Biochemist: The target is a phage tail assembly chaperone from Kaistia: MATREDPDEATRFVWDAFWCLTTDRPVGFATGPIPWTAIDRFAIRHRLDDADSFERFHALIRAMDSTYLDHLEREREKARKDQPHNGNA

The starting nanobody is: QVQLVESGGGLVQAGGSLRLSCAASGSIDFIFPMGWYRQAPGKQRELVAVIYLGVVTDYADSVEGRSTISSDNAKNTVYLQLSSLKPEDTAVYYCNAHIVNFGRPPTLDNYWGQGTQVTVSS

Folding the sequences together gives this model.
Amino acid sequence: MATREDPDEATRFVWDAFWCLTTDRPVGFATGPIPWTAIDRFAIRHRLDDADSFERFHALIRAMDSTYLDHLEREREKARKDQPHNGNA
Amino acid sequence: QVQLVESGGGLVQAGGSLRLSCAASGSIDFIFPMGWYRQAPGKQRELVAVIYLGVVTDYADSVEGRSTISSDNAKNTVYLQLSSLKPEDTAVYYCNAHIVNFGRPPTLDNYWGQGTQVTVSS
């Protein structure tokens, strides 16, 4: 049986950064990924500017963003299937 | 509700190998990170290995070169392969996962398994 606890500080930082960065993604009919430039600027602002620190942060944000976009697509597909007489388009 | 189910612990002779598994189930959109810690009697719990979303891995110095962490994200399962086991590796091994749910509101919470005993005899 798992015991629920607060996330550690490093994990919380990446999680909070992700939600700060999501406002910069391009959005239209399709949701785009968080731009590299937004990730870079956030990293610089938070002193993640050595090569190893930046590469780690960037990799984590990119992976979380990819998973989140997959989640959004799954939710969109689920909603489409639940409305067989859908009027979009 | 999240459950972490550990398996693969037991008694093994020095020089042997074990593969630990931890499967997460419940309301999960993804896991970030997932990994293993251990606690020997009279010692503090220490990191063994952790994997972040299948892309970044960290290992404790004490197991570097003797361990491999991997994940199957489709199954929400992490594996720890330990080789060249030493009596010093004897400990309770705990699975740890930080679980994301993209509900309303989105959440990130830390979960621990109950632990599995690994005993390495000389």

Structural biologist: All structures and binding outcomes here are computed, not measured.

Biochemist: Numbering straight along each chain, could F32M in CDR1 plus V55I in CDR2 cost the nanobody some grip?

Structural biologist: No, the predicted grip tightens, and this variant becomes the reference. M32 keeps the phenylalanine's contacts with target T11, V14 and M64 but leaves L60. I55 has no steady contact, whereas the valine touched A63. Elsewhere, binder L53 reaches target A59, and binder Y59 makes a backbone hydrogen bond to target R4. Flexible methionine may settle better against these helices, but neither mutation can be credited alone.

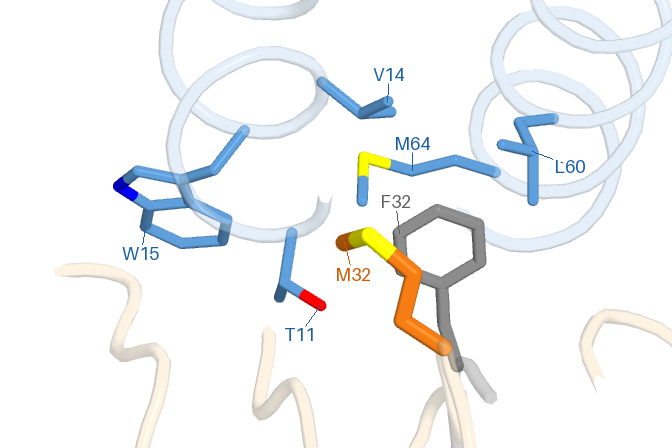
F32M beside target T11, V14, W15, L60 and M64, with the old side chain gray, the new one orange and target residues blue. In every panel, a dashed line is a polar contact in that particular model; a bond that most other predictions lack is treated as absent in the text.

Biochemist: Is F102I with L108Y, both in CDR3, expected to enhance or reduce affinity?

Structural biologist: It is expected to reduce it sharply. F102 lies against target W19, T67, Y68 and H71, with a backbone hydrogen bond to H71. Isoleucine retains only the packing on Y68 and H71, while Y108 touches T11 and W15 as leucine does. Losing a ring among aromatic neighbors is a plausible cause, though the tyrosine may contribute.

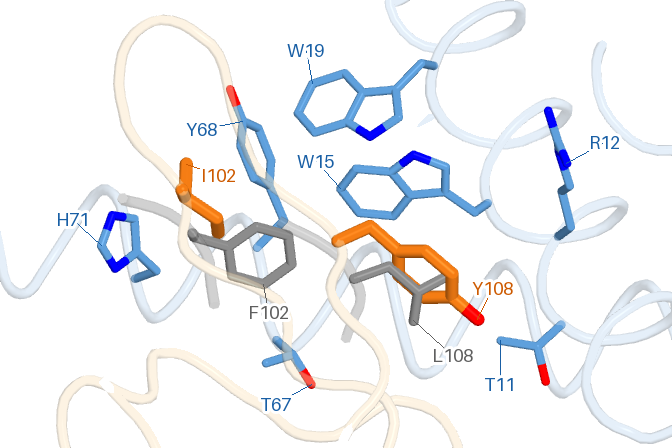
F102I and L108Y with target T11, R12, W15, W19, T67, Y68 and H71.

Biochemist: Before I order Y59F in CDR2, does it hurt binding?

Structural biologist: No, it is predicted to be essentially neutral. The hydrogen bond to target R4 comes from the backbone, so it survives removal of the hydroxyl.

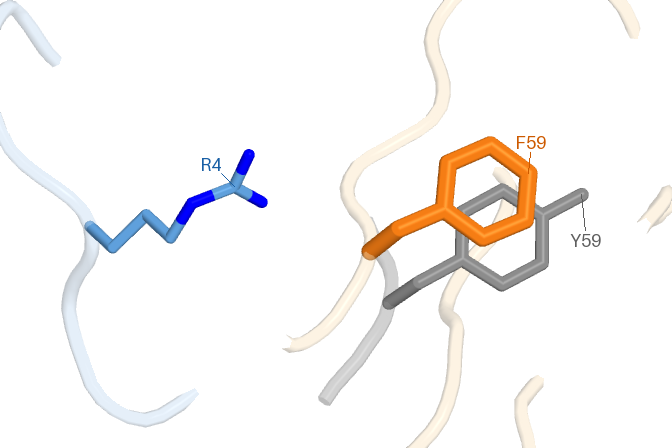
Y59F beside target R4.

Biochemist: Can the L108I variant out-bind the reference?

Structural biologist: No, the prediction is a tie. Both isomers rest on target T11 and W15, so the position of the branch seems unimportant.

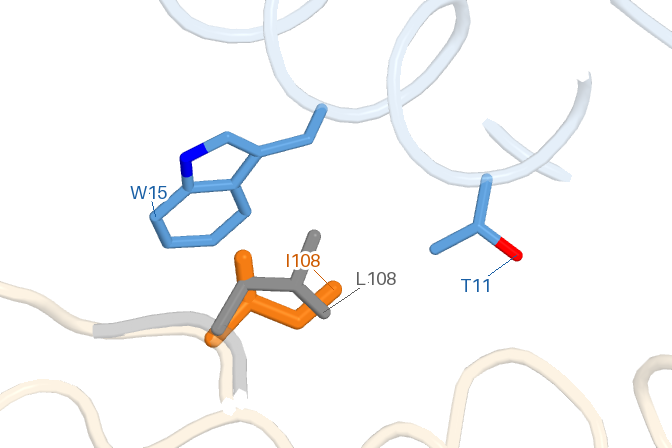
L108I against target T11 and W15.

Biochemist: Could D58Y in CDR2 loosen the hold?

Structural biologist: No, the modelled hold stays as before. The salt bridge to target R56 disappears, and tyrosine finds no steady partner. Binder Y59 also loses its bond to R4. These polar links may add little, as water competes for such groups.

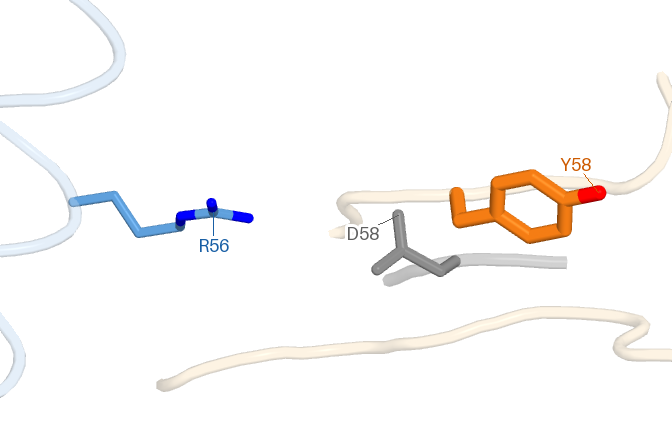
D58Y near target R56.

Biochemist: Should F102L with L108W raise or lower affinity?

Structural biologist: It is expected to lower it greatly. L102 still touches target W19, Y68 and H71, but loses T67 and the hydrogen bond to H71. W108 adds R12 to T11 and W15. Again an aliphatic residue at 102 comes with an aromatic at 108, so their effects can't be separated.

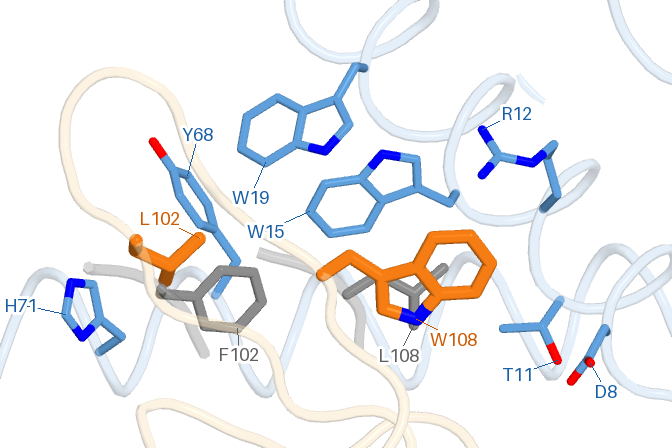
F102L and L108W with target D8, T11, R12, W15, W19, Y68 and H71.

Biochemist: If I order Y52M in CDR2, does binding suffer?

Structural biologist: No, it is predicted to hold level. Methionine gives up the tyrosine's hydrogen bond and packing with target R56 but stays on L60. That hydrophobic contact may be the useful part.

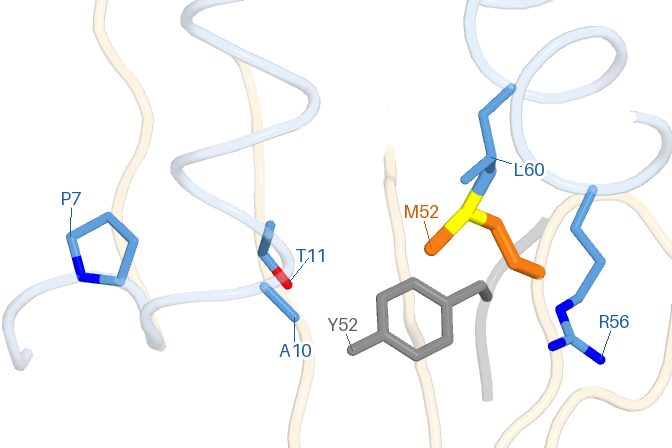
Y52M with target P7, A10, T11, R56 and L60.

Biochemist: Can D29W in CDR1 beat the reference?

Structural biologist: No, its predicted binding falls short. The aspartate only grazes target T67, H71 and R74. Tryptophan settles on H71, while binder Y59's bond to R4 is lost. A bulky ring may suit this polar edge poorly, but the contacts give no clear explanation.

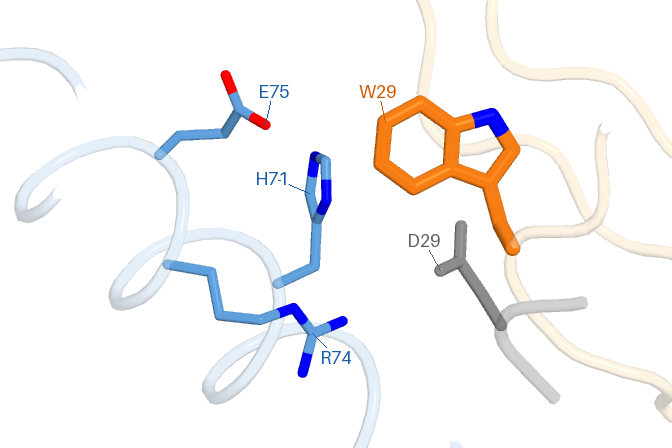
D29W near target H71, R74 and E75.

Biochemist: Could D29Q, with T107Q in CDR3, weaken the grip?

Structural biologist: No, the computed grip is about the same. Q29 gains a hydrogen bond to target H71 without evident benefit, and binder position 107 only brushes target W15 with either residue.

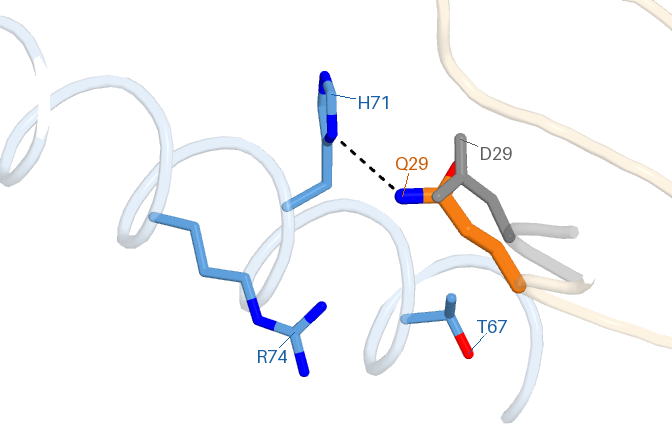
D29Q near target T67, H71 and R74.

Biochemist: Is L53I in CDR2, with T107S, likely to enhance or reduce affinity?

Structural biologist: It is expected to do neither. Isoleucine covers target A59, L60 and A63 just as leucine does, and S107 stays on the fringe of W15.

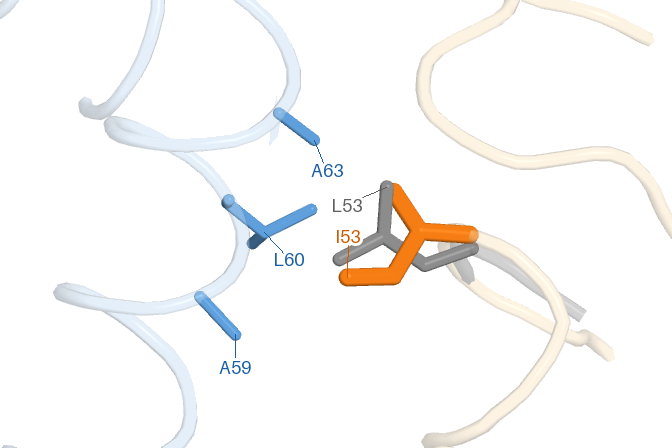
L53I against target A59, L60 and A63.

Biochemist: Before V100L in CDR3 goes on the order sheet, does it hurt?

Structural biologist: Yes, predicted binding suffers. Leucine keeps target W15 and reaches M64, while binder L53 loses target A59. I infer that the longer side chain nudges the nanobody out of its preferred fit.

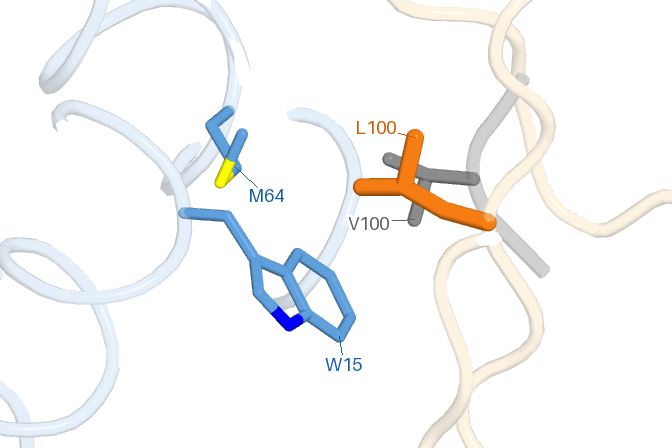
V100L with target W15 and M64.

Biochemist: Can N110L, also in CDR3, outdo the reference?

Structural biologist: No, they are predicted to tie. Both side chains hardly reach target D8, so leucine has little opportunity to bury itself.

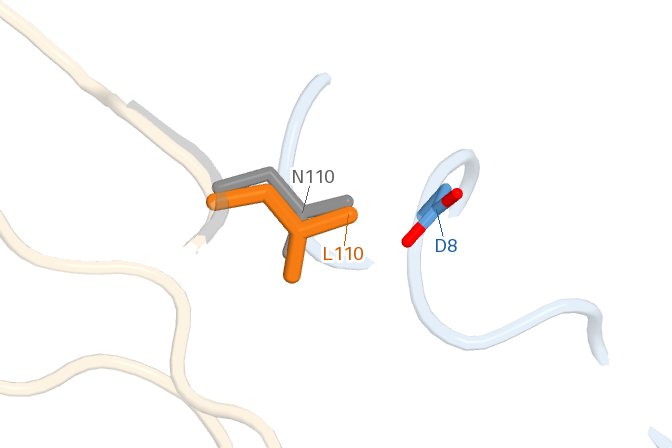
N110L near target D8.

Biochemist: Could P106M with T107V, in the same loop, cost some grip?

Structural biologist: Yes, the modelled grip loosens. Proline sits against target W15 and W19, whereas methionine leaves both and just skims R12. V107 remains marginal. Proline probably provides both a stiff loop and a ring to lay against tryptophan, although it isn't changed alone.

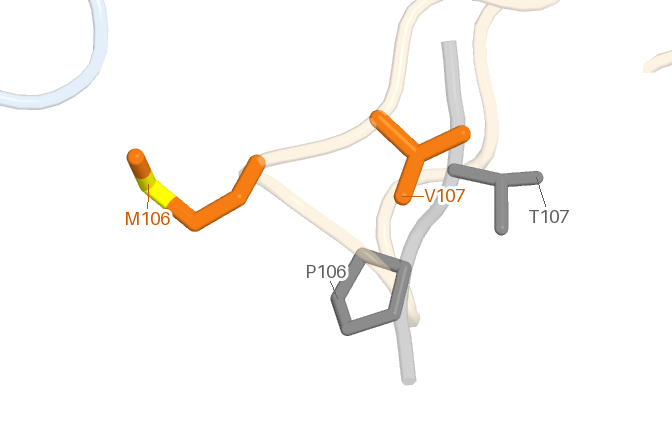
P106M and T107V, with the old binder laid onto the new pose and no target residue close enough to draw.

Biochemist: Which way should V100Y with L108F move affinity?

Structural biologist: Far downward, by the prediction. Y100 adds target M64 to W15, and F108 adds R12 to T11 and W15, but binder M32 loses target T11 and M64. Crowding around W15 would fit both this and V100L, though either ring could be responsible.

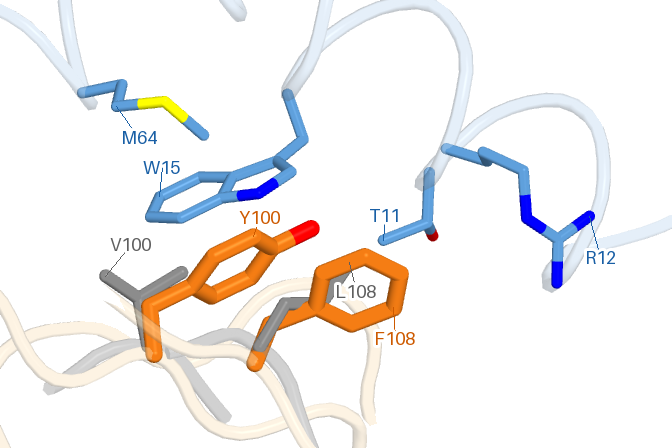
V100Y and L108F with target T11, R12, W15 and M64.

Biochemist: Before I order L53A, does it harm binding?

Structural biologist: No, it is predicted to help, and it becomes the reference, keeping F32M and V55I. Alanine leaves target A59 and only grazes L60 and A63. Meanwhile binder Y52 trades packing on target R56 for P7 and A10, and binder V56 gains L60. Since isoleucine changes little here, removing bulk seems to be what lets CDR2 seat better.

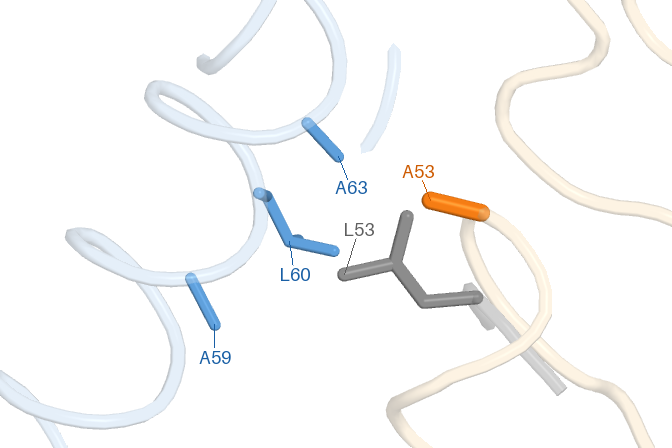
L53A beside target A59, L60 and A63.

Biochemist: Can F102D out-bind that reference?

Structural biologist: No, it is predicted to fall far short. Phenylalanine spans target W19, M64, T67, Y68 and H71, but with aspartate no reliable binding arrangement emerges, so its contacts are unknown. Burying a charge in this largely hydrophobic patch is probably costly, and this time the loss belongs to position 102 alone.

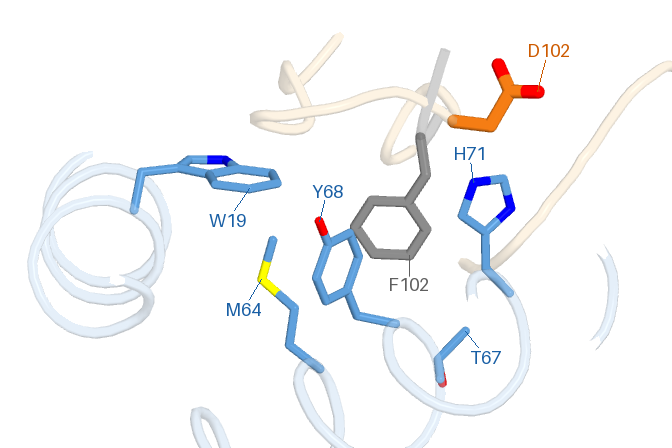
F102D laid onto the earlier design's pose, with target W19, M64, T67, Y68 and H71.

Biochemist: Could F30K in CDR1, with D58L, loosen the hold?

Structural biologist: Yes, the predicted hold weakens. K30 keeps target A63 and T67 but loses the phenylalanine's contact with M64. L58 forfeits the R56 salt bridge. Binder D29 gains a salt bridge to target R74, while binder D61 loses one to R4. Because D58Y is tolerated, I suspect the lysine, without being able to isolate it.

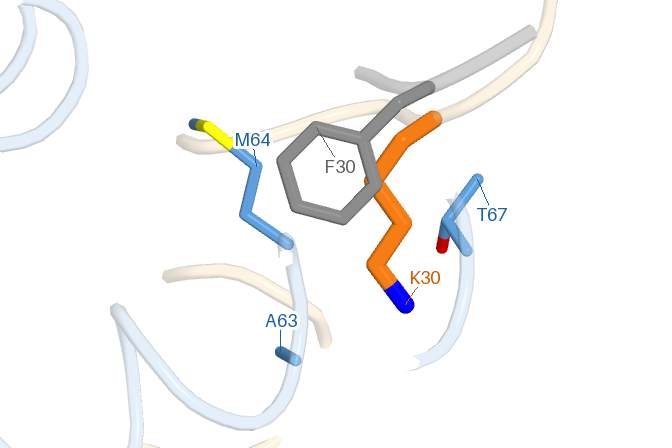
F30K with target A63, M64 and T67.

Biochemist: Is M32L with L108Q expected to enhance or reduce affinity?

Structural biologist: Neither, in the prediction. L32 preserves the packing on target T11 and V14, and Q108 still lies on T11 and W15. Position 108 apparently accepts a polar side chain of similar size.

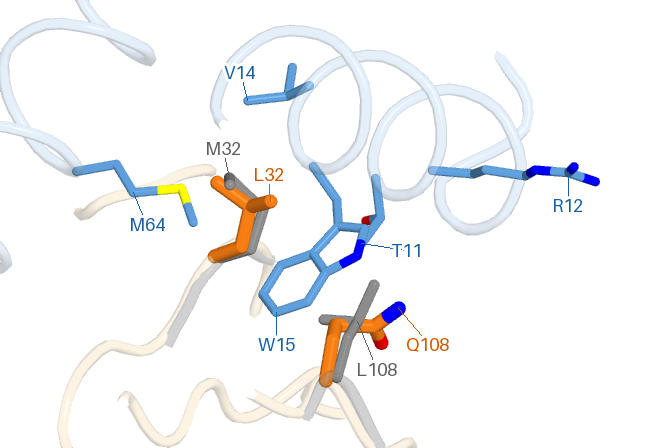
M32L and L108Q with target T11, R12, V14, W15 and M64.

Biochemist: And if I order P33S in CDR1 with V56L in CDR2, does binding suffer?

Structural biologist: No, predicted binding improves, and both mutations are kept. Serine largely withdraws from target T11, where proline rests, and L56 keeps the valine's partners, R56 and L60. Binder Y52 now reaches T11, and binder V50 and H98 reach P7. Serine may make room for them, or leucine may fill its space better.

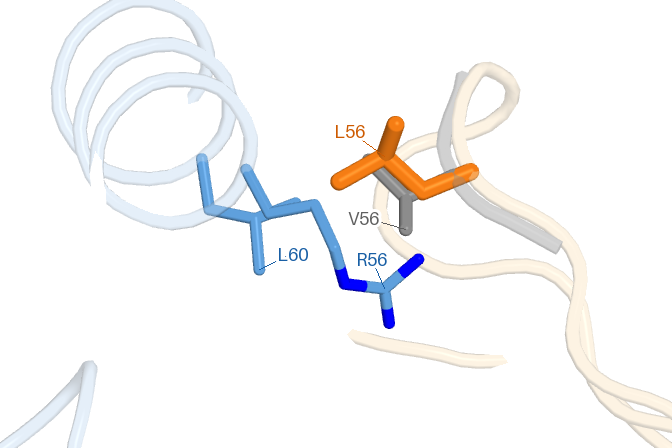
V56L against target R56 and L60.

Biochemist: Which design is best overall?

Structural biologist: That one, carrying F32M, P33S, L53A, V55I and V56L. Its interface is confidently modelled, and its predicted binding is far better than the starting nanobody's.

Its sequence is: QVQLVESGGGLVQAGGSLRLSCAASGSIDFIMSMGWYRQAPGKQRELVAVIYAGILTDYADSVEGRSTISSDNAKNTVYLQLSSLKPEDTAVYYCNAHIVNFGRPPTLDNYWGQGTQVTVSS

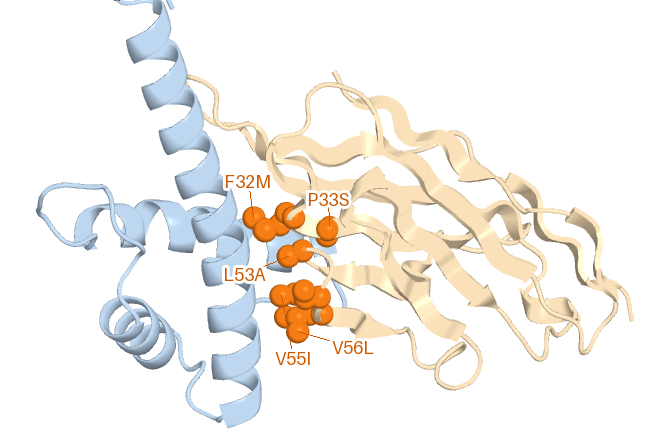
The final complex, with the target pale blue, the binder pale orange and side chains that differ from the start as orange spheres.

Biochemist: So what does this target want from a binder?

Structural biologist: The predictions favor closely fitted hydrophobic packing on its helices. In CDR3, that means phenylalanine at 102 against target W19, Y68 and H71, with compact V100, rigid P106 and a medium-sized residue at 108 around target W15. In CDR1, they favor F30 on target M64, and methionine or leucine at 32 on T11 and V14. In CDR2, they favor a small residue at 53, with hydrophobic side chains at 52 and 56 on target L60. The best design also has S33 and covers target P7 with framework Y37 and L47.

They disfavor charge at 102 and probably at 30, extra bulk at 100, and tryptophan at 29. Aliphatic residues at 102 and aromatics at 108 look risky, though they appear only in combinations. Polar links to target R4 and R56 seem dispensable, and an added contact is no guarantee of better predicted binding.